The target was a DUF2007 domain-containing protein from Bacteroidota.

Target sequence: MKNSDEITLLYTCSEIDAQVIKDMLEENQIGAMVINSMNSGLVAGFSGGLQGIESKVFVAEKDIDKAKEILEEFKNSLSTES

Starting nanobody, numbered sequentially along the chain: QVQLQESGGGLVQSGGSLRLSCAASRNIRILILVGWYRQAPGNQRELVASILNSGVTNYVDSVKGRFTISRDIAENTVYLQMNSLNPEDTAVYYCKGRQLIRHRLIAYWGKGTQVTVSS

The two are predicted to dock like this:
Amino acid sequence: MKNSDEITLLYTCSEIDAQVIKDMLEENQIGAMVINSMNSGLVAGFSGGLQGIESKVFVAEKDIDKAKEILEEFKNSLSTES
Amino acid sequence: QVQLQESGGGLVQSGGSLRLSCAASRNIRILILVGWYRQAPGNQRELVASILNSGVTNYVDSVKGRFTISRDIAENTVYLQMNSLNPEDTAVYYCKGRQLIRHRLIAYWGKGTQVTVSS
């Protein structure tokens, strides 16, 4: 049974890219929630500011198919940028 | 740098049609996303329609079936065909282009064109 009101993970990426994807989604009437988290880096000697920031982009299940089309546009633009 | 210039606005009777043009100063395909926005007095600027570089379109519910966004790559122009206009469509219409460069999404705005729909 499909729950169209639930959020689902669309993509995991850098904070900068997540913000770009969120902007594109919102300009297509798709609400997006970006959750940032810090993942563990090197074992010893690692300090907080040196960890990589991982961002997860969530959209409502009802929007996932269109959101994937927008995500593909983003990915394709990066590969043809240079 | 991309410059966007809207045209095609004006005064039209309710039920009438207008076609807006958004001409770009450079190859329109460098814009990953082009959108039409509108702003009525006292309101925030709102999305009307958008088109991705792939050709995928999106419309807000209030204009579905009445407005069509399209583009002509050879002319570097994005269009908004507006049919069955009503007074609630009265606003300044803006063209917005987005360019993705090295993980940054840059916005370019046109100056706007006035659309006035009389009853």
């Amino acid at each position: 049974m499909k729950n169209s009101d639930e959020i689902t993970l669309l993509y995991t990426c850098s904070e900068i890219d997540a913000q770009v994807i969120k902007d594109m989604l919102e300009e297509n009437q798709i609400g997006a929630m970006v959750i940032n988290s810090m993942n563990s880096g090197l074992v010893a000697g690692f300090s907080g500011g040196l960890q990589g920031i991982e961002s997860k982009v969530f959209v409502a299940e009802k929007d996932i198919d269109k959101a994937k089309e927008i995500l593909e546009e983003f990915k394709n633009s990066l590969s043809t940028e240079s | 740098q991309v410059q966007l210039q809207e045209s095609g606005g004006g005064l039209v009777q309710s039920g009438g049609s207008l076609r807006l043009s958004c001409a770009a100063s450079r190859n329109i395909r460098i814009l990953i996303l082009v959108g039409w926005y509108r702003q009525a007095p006292g309101n925030q600027r709102e999305l009307v329609a958008s088109i991705l570089n792939s050709g995928v379109t999106n419309y807000v519910d209030s204009v579905k079936g009445r407005f069509t966004i399209s583009r002509d790559i050879a002319e570097n122009t994005v269009y908004l065909q507006m049919n069955s206009l009503n007074p609630e469509d009265t606003a300044v219409y803006y063209c917005k282009g987005r360019q993705l460069i090295r993980h940054r999404l840059i916005a370019y705005w046109g100056k706007g064109t006035q659309v006035t729909v009389s009853s």

Every structure and outcome here reflects a computed view of the interface, and none was measured at the bench.

Against the starting nanobody, N58→Q was predicted to give a poorer binder. In CDR2, N58 had rested against target N28 and hydrogen-bonded to target Q29. The mutant could not be placed reliably on the target. Glutamine keeps the amide but adds a methylene, so it may have been too long for this site.

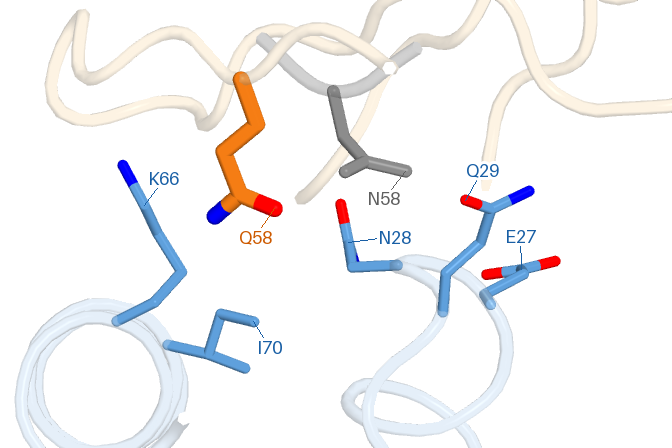
N58→Q beside target E27, N28, Q29, K66 and I70, with the old side chain gray, the new one orange and target residues blue. In every panel, a dashed line is a polar contact in that particular model; some don't hold up in repeat predictions, and the text doesn't count them.

N53→V, also in CDR2, made no real difference to predicted binding. N53 had formed a backbone hydrogen bond with target E73, whereas valine only grazed that residue, which suggested that the bond was dispensable. The starting nanobody remained the working design.

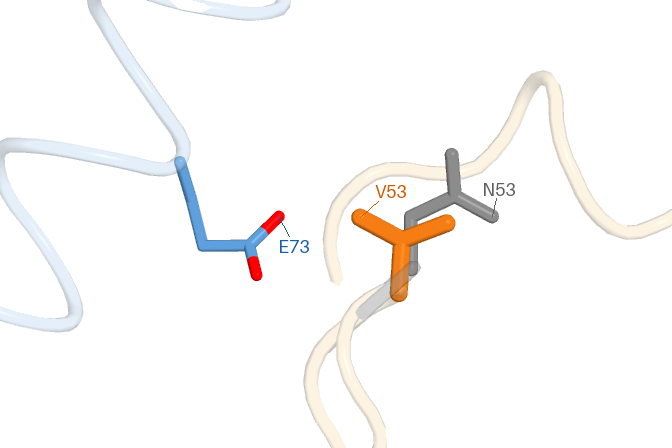
N53→V beside target E73.

Given L100→R/L105→F in CDR3, the next design was expected to fall short of the working design. L100 had lain against target V20, F74 and L78, and L105 against V20. No dependable pose emerged. A charge on this hydrophobic patch or the bulk of the new ring could have been responsible.

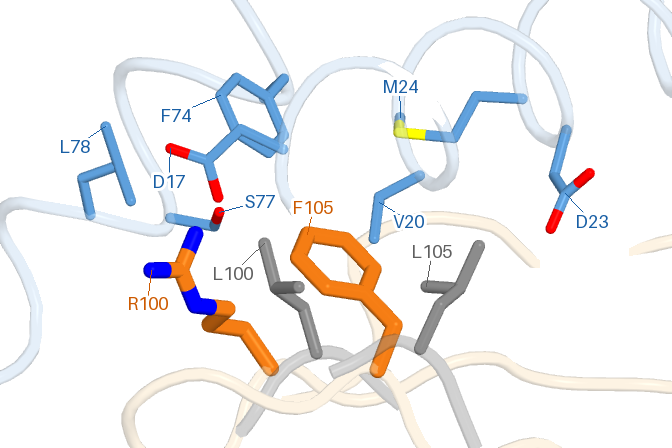
L100→R/L105→F among target residues including V20, F74 and L78.

With N53→K, the nanobody's predicted hold on the target tightened. Lysine made the same backbone hydrogen bond with target E73 as asparagine had, so the contacts did not explain the gain. A positive charge may suit this acidic neighborhood, although no salt bridge appeared. This became the working design.

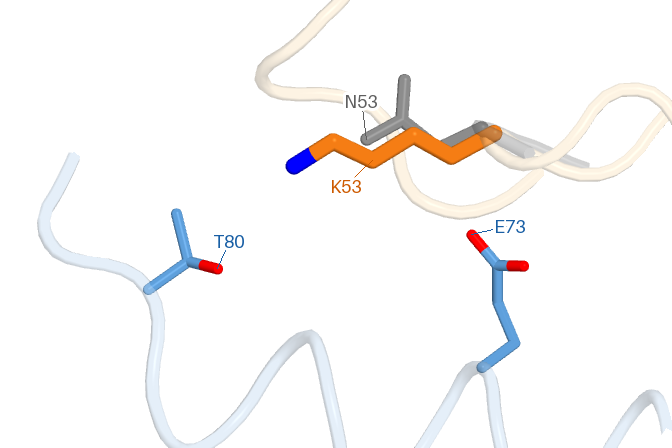
N53→K beside target E73 and T80.

I32→F, in CDR1, was expected to leave the nanobody binding less tightly. Isoleucine had fitted against target M24, E73 and S77, and the mutant had no trustworthy placement. A rigid aromatic ring may have needed more room than these helical residues allowed.

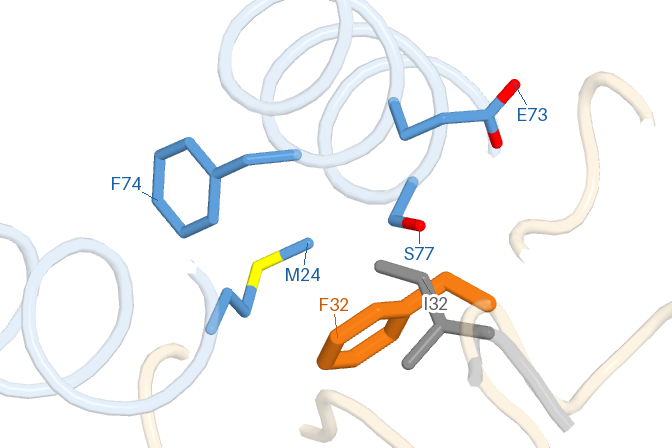
I32→F with target M24, E73, F74 and S77.

Compared with the working design, L100→Y was predicted to make a weaker binder. The leucine had been in contact with target F74 and L78, while the tyrosine design could not be positioned with confidence. Its larger ring and polar hydroxyl plausibly fitted that nonpolar surface less well.

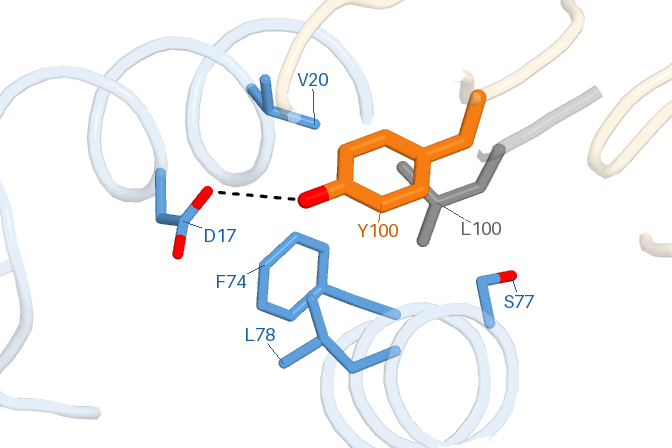
L100→Y with target D17, V20, F74, S77 and L78.

S54→D/R98→L was computed to impair binding severely. S54 in CDR2 had hydrogen-bonded to target E73, and R98 in CDR3 had formed a salt bridge with target E27. No reliable complex was obtained. Both mutations looked electrostatically unfavorable, one setting an acid beside a glutamate and the other removing a glutamate's partner, but their effects could not be separated.

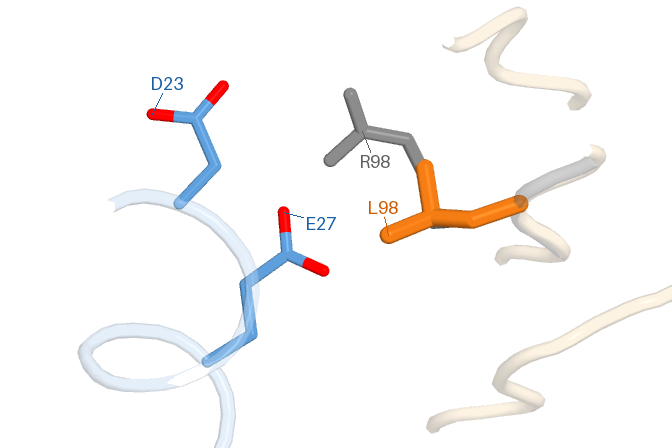
R98→L near target D23 and E27, with the mutant laid onto the earlier design's pose.

With Y59→G/L100→Y, the design was expected to bind far less well than the working design. Y59 in CDR2 had only brushed target Q29, L100 had met target F74 and L78, and the new binding geometry was uncertain. The drop exceeded that for L100→Y alone, suggesting that glycine added a cost, perhaps by weakening the nanobody's own structure around CDR2.

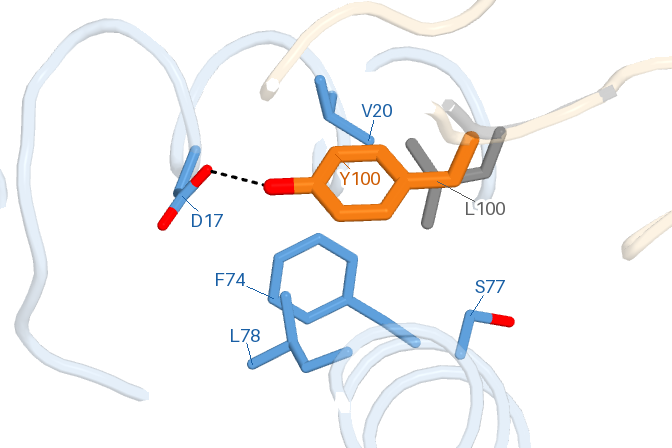
The L100→Y mutation of this pair, with target D17, V20, F74, S77 and L78.

With L100→V, the modelled grip on the target loosened. Valine kept target F74 but touched S77 in place of L78. Elsewhere, binder Y59 gained a backbone hydrogen bond with target Q29, while binder I32 lost target S77, and binder L52 and K53 lost their contacts with target E73. Valine may have been too short to span the hydrophobic patch without shifting its neighbors.

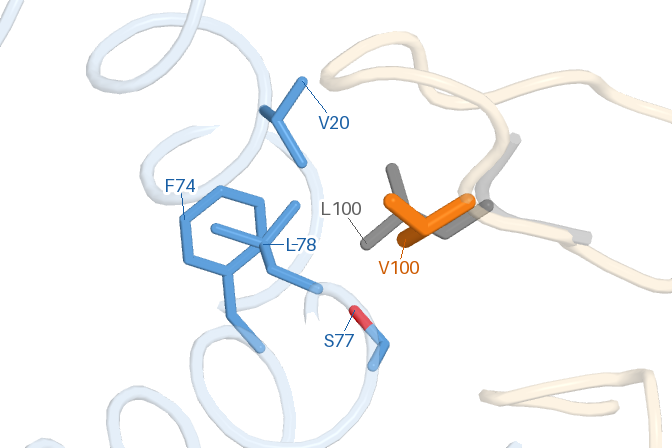
L100→V with target V20, F74, S77 and L78.

V56→R, in CDR2, was expected to leave the nanobody less firmly bound. Valine had made only glancing contact with target K66 and E69, whereas arginine lay against E69 and formed a salt bridge with it. Binder L100 also picked up target V20. However, binder L52 left target I70, and the backbone-mediated hydrogen bonds from binder T57 and N58 to target K66 and N28 disappeared. The new ion pair apparently did not repay the disturbance along CDR2.

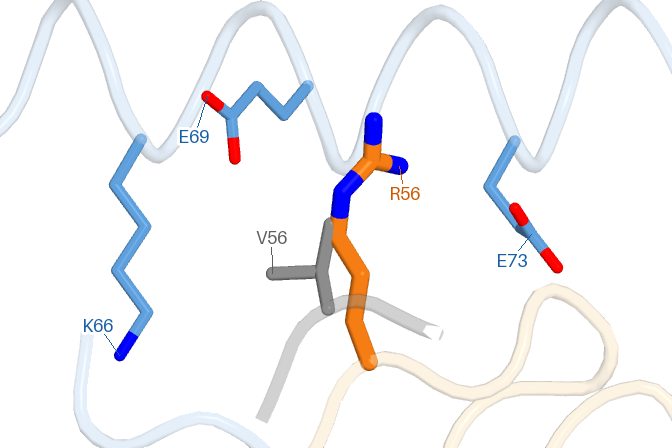
V56→R with target K66, E69 and E73.

Against the working design, L52→S/R98→Y was predicted to give a much poorer binder. L52 in CDR2 had covered target I70 and E73, and R98 had paired with target E27. The mutant found no convincing pose. Serine offers little nonpolar surface and tyrosine has no positive charge, so either loss could have contributed. The working design still carried only N53→K.

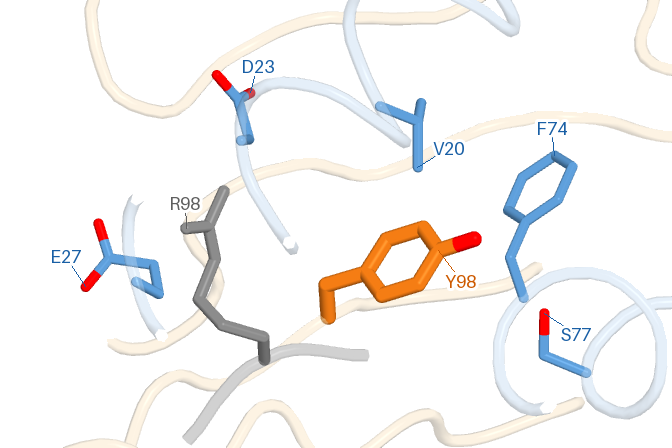
R98→Y with target V20, D23, E27, F74 and S77.

S50→T/N58→T, both in CDR2, were predicted to improve binding. T50 kept the hydrogen bond to target N28 but gave up serine's bond to the backbone of target E27. T58 hydrogen-bonded to target N28 and K66 and leaned on N28 and Q29, without asparagine's bond to Q29. In the framework, Y37 gained a hydrogen bond and packing with target E27, and L47 reached target Q29. Binder K53 lost its backbone bond with target E73, and binder R98 its packing against target E27. The threonine methyl groups may have encouraged a closer fit while the hydroxyls preserved polar pairing. Both mutations were carried forward.

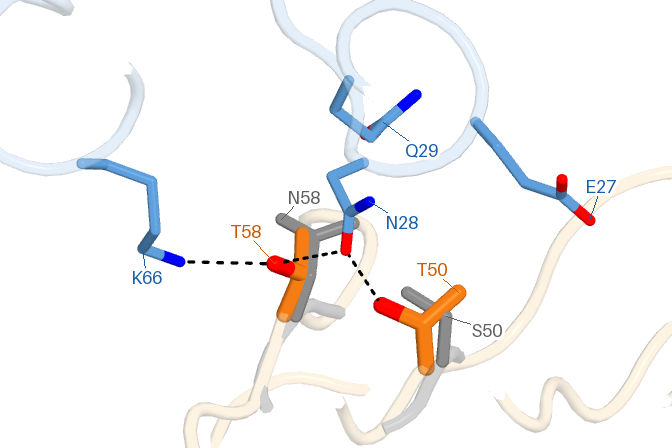
S50→T/N58→T with target E27, N28, Q29 and K66.

Given L33→M in CDR1, the design was expected to surpass the working design in binding. Leucine had touched target E27, and methionine kept that contact while also reaching target M24. Its flexible, unbranched chain may have found nonpolar surface that leucine could not. M33 joined the working design.

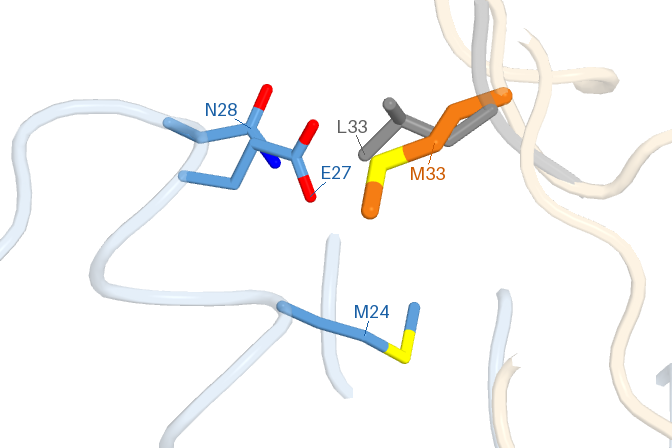
L33→M with target M24, E27 and N28.

With V56→I/T58→N, the predicted hold on the target was essentially unchanged. V56 by then lay against target K66 and E69, and isoleucine retained only E69. N58 still bonded to target K66 but hydrogen-bonded to Q29 instead of N28. Binder K53 and Y59 gained backbone bonds with target E73 and Q29, respectively. These exchanges seemed to balance, and neither mutation was kept.

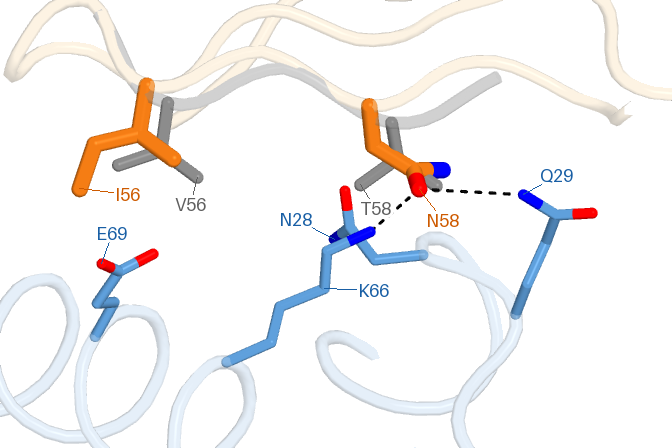
V56→I/T58→N with target N28, Q29, K66 and E69.

L100→I was expected to leave the nanobody binding about as tightly. Isoleucine kept target F74 and traded L78 for V20 and S77. Binder K53 and L105 gained packing with target E73 and M24, while binder L52 and S54 lost contacts with E73, and binder R98 lost a salt bridge with target D23. An aliphatic side chain of leucine's size thus seemed acceptable where valine and tyrosine had fared worse. Leucine was retained.

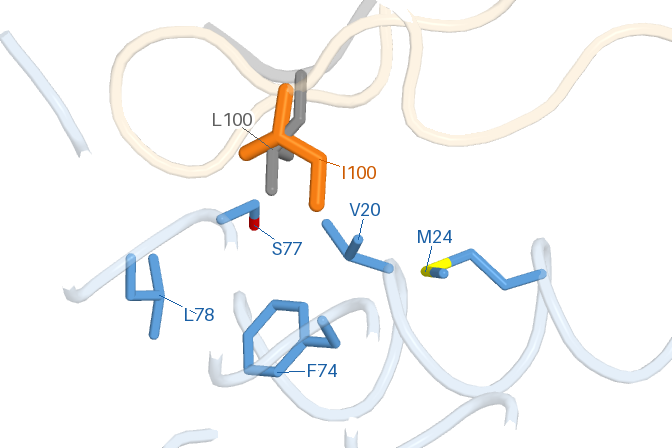
L100→I with target V20, M24, F74, S77 and L78.

Relative to the working design, the reversion T50→S/T58→N was predicted to yield a weaker binder. S50 still hydrogen-bonded to target N28. N58 bonded only to that residue's backbone, without threonine's contacts to target Q29 and K66, and binder V56 also lost K66. Because T58→N had been tolerated alongside V56→I, the result hinted that T50 mattered, although position 50 was never changed alone.

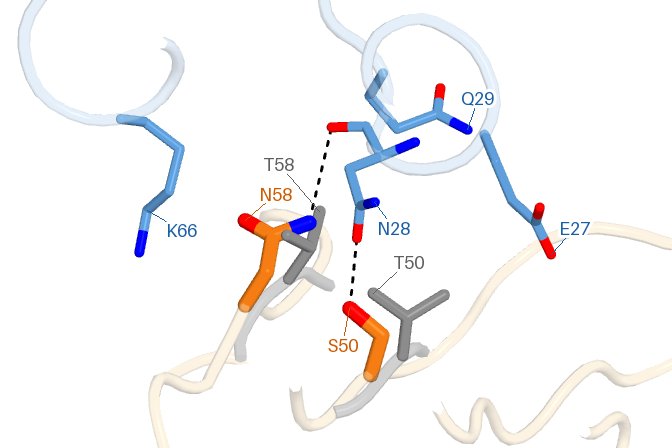
T50→S/T58→N with target E27, N28, Q29 and K66.

T58→V had little effect on modelled binding. Valine, which resembles threonine in shape but lacks the hydroxyl, sat against target N28 and K66 without hydrogen bonds. Binder L47 and T50 gained packing with N28, and binder K53 regained its backbone bond with target E73. The binder-to-target links Y37–E27 (a hydrogen bond), V56–K66 and R98–D23 were lost. Compact shape may have counted for more than polarity here. The working design kept threonine.

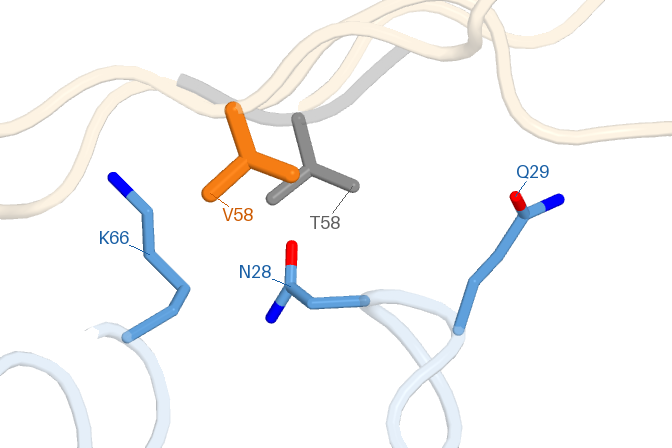
T58→V with target N28, Q29 and K66.

Given L52→W/T58→V, the design was expected to fall far short of the working design. Tryptophan kept leucine's contacts with target I70 and E73, added M24 and N28, and hydrogen-bonded to N28. V58 again lay against target N28 and K66, binder L47 gained N28, and binder V56 lost K66. In CDR1, both I32 and M33 lost target M24. Since T58→V alone had been neutral, tryptophan was the likely cause, perhaps because its ring crowded CDR1 away from M24.

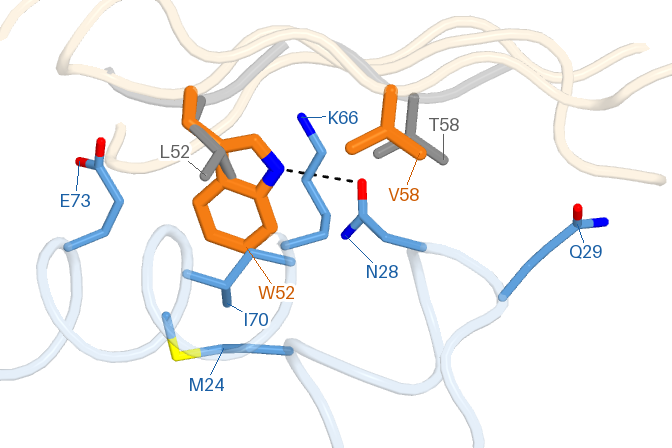
L52→W/T58→V with target M24, N28, Q29, K66, I70 and E73.

The best design overall carried L33→M/S50→T/N53→K/N58→T. It was predicted to bind far better than the starting nanobody, with moderate confidence in the modelled interface.

Final sequence: QVQLQESGGGLVQSGGSLRLSCAASRNIRILIMVGWYRQAPGNQRELVATILKSGVTTYVDSVKGRFTISRDIAENTVYLQMNSLNPEDTAVYYCKGRQLIRHRLIAYWGKGTQVTVSS

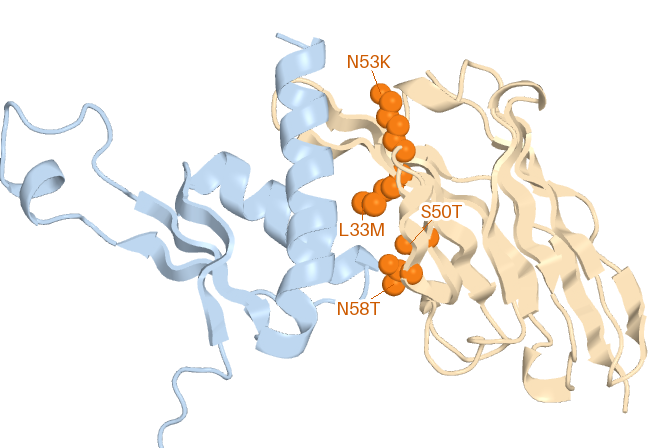
The whole final complex, with the target pale blue, the binder pale orange and side chains that differ from the start as orange spheres.

The predictions favored a binder that met the target's acidic residues with positive charges and hydrogen-bond donors. Binder K96, R98 and Y37 converged on target E27, with R98 also reaching D23, while binder H103 bonded to target D17 and binder S54 to target E73. Lysine was preferred at binder position 53, although it made no direct contact in the final model. Around target N28, Q29 and K66, compact residues did best: threonines at binder positions 50 and 58, with valine tolerated at 58.

The nonpolar surfaces favored medium-sized, nonaromatic side chains: binder I32 and M33 on target M24, binder L52 on target I70, leucine or isoleucine at binder position 100 on target F74, and binder L105 on target V20. The predictions argued against aromatic rings at binder positions 32, 52 and 100, valine at 100, glutamine at 58 and arginine at 56. Designs that replaced binder R98 or Y59 fared especially poorly, though always with a second mutation present. An added salt bridge or broader contact brought no predicted benefit when it came at the expense of the neighboring CDR1 or CDR2 packing.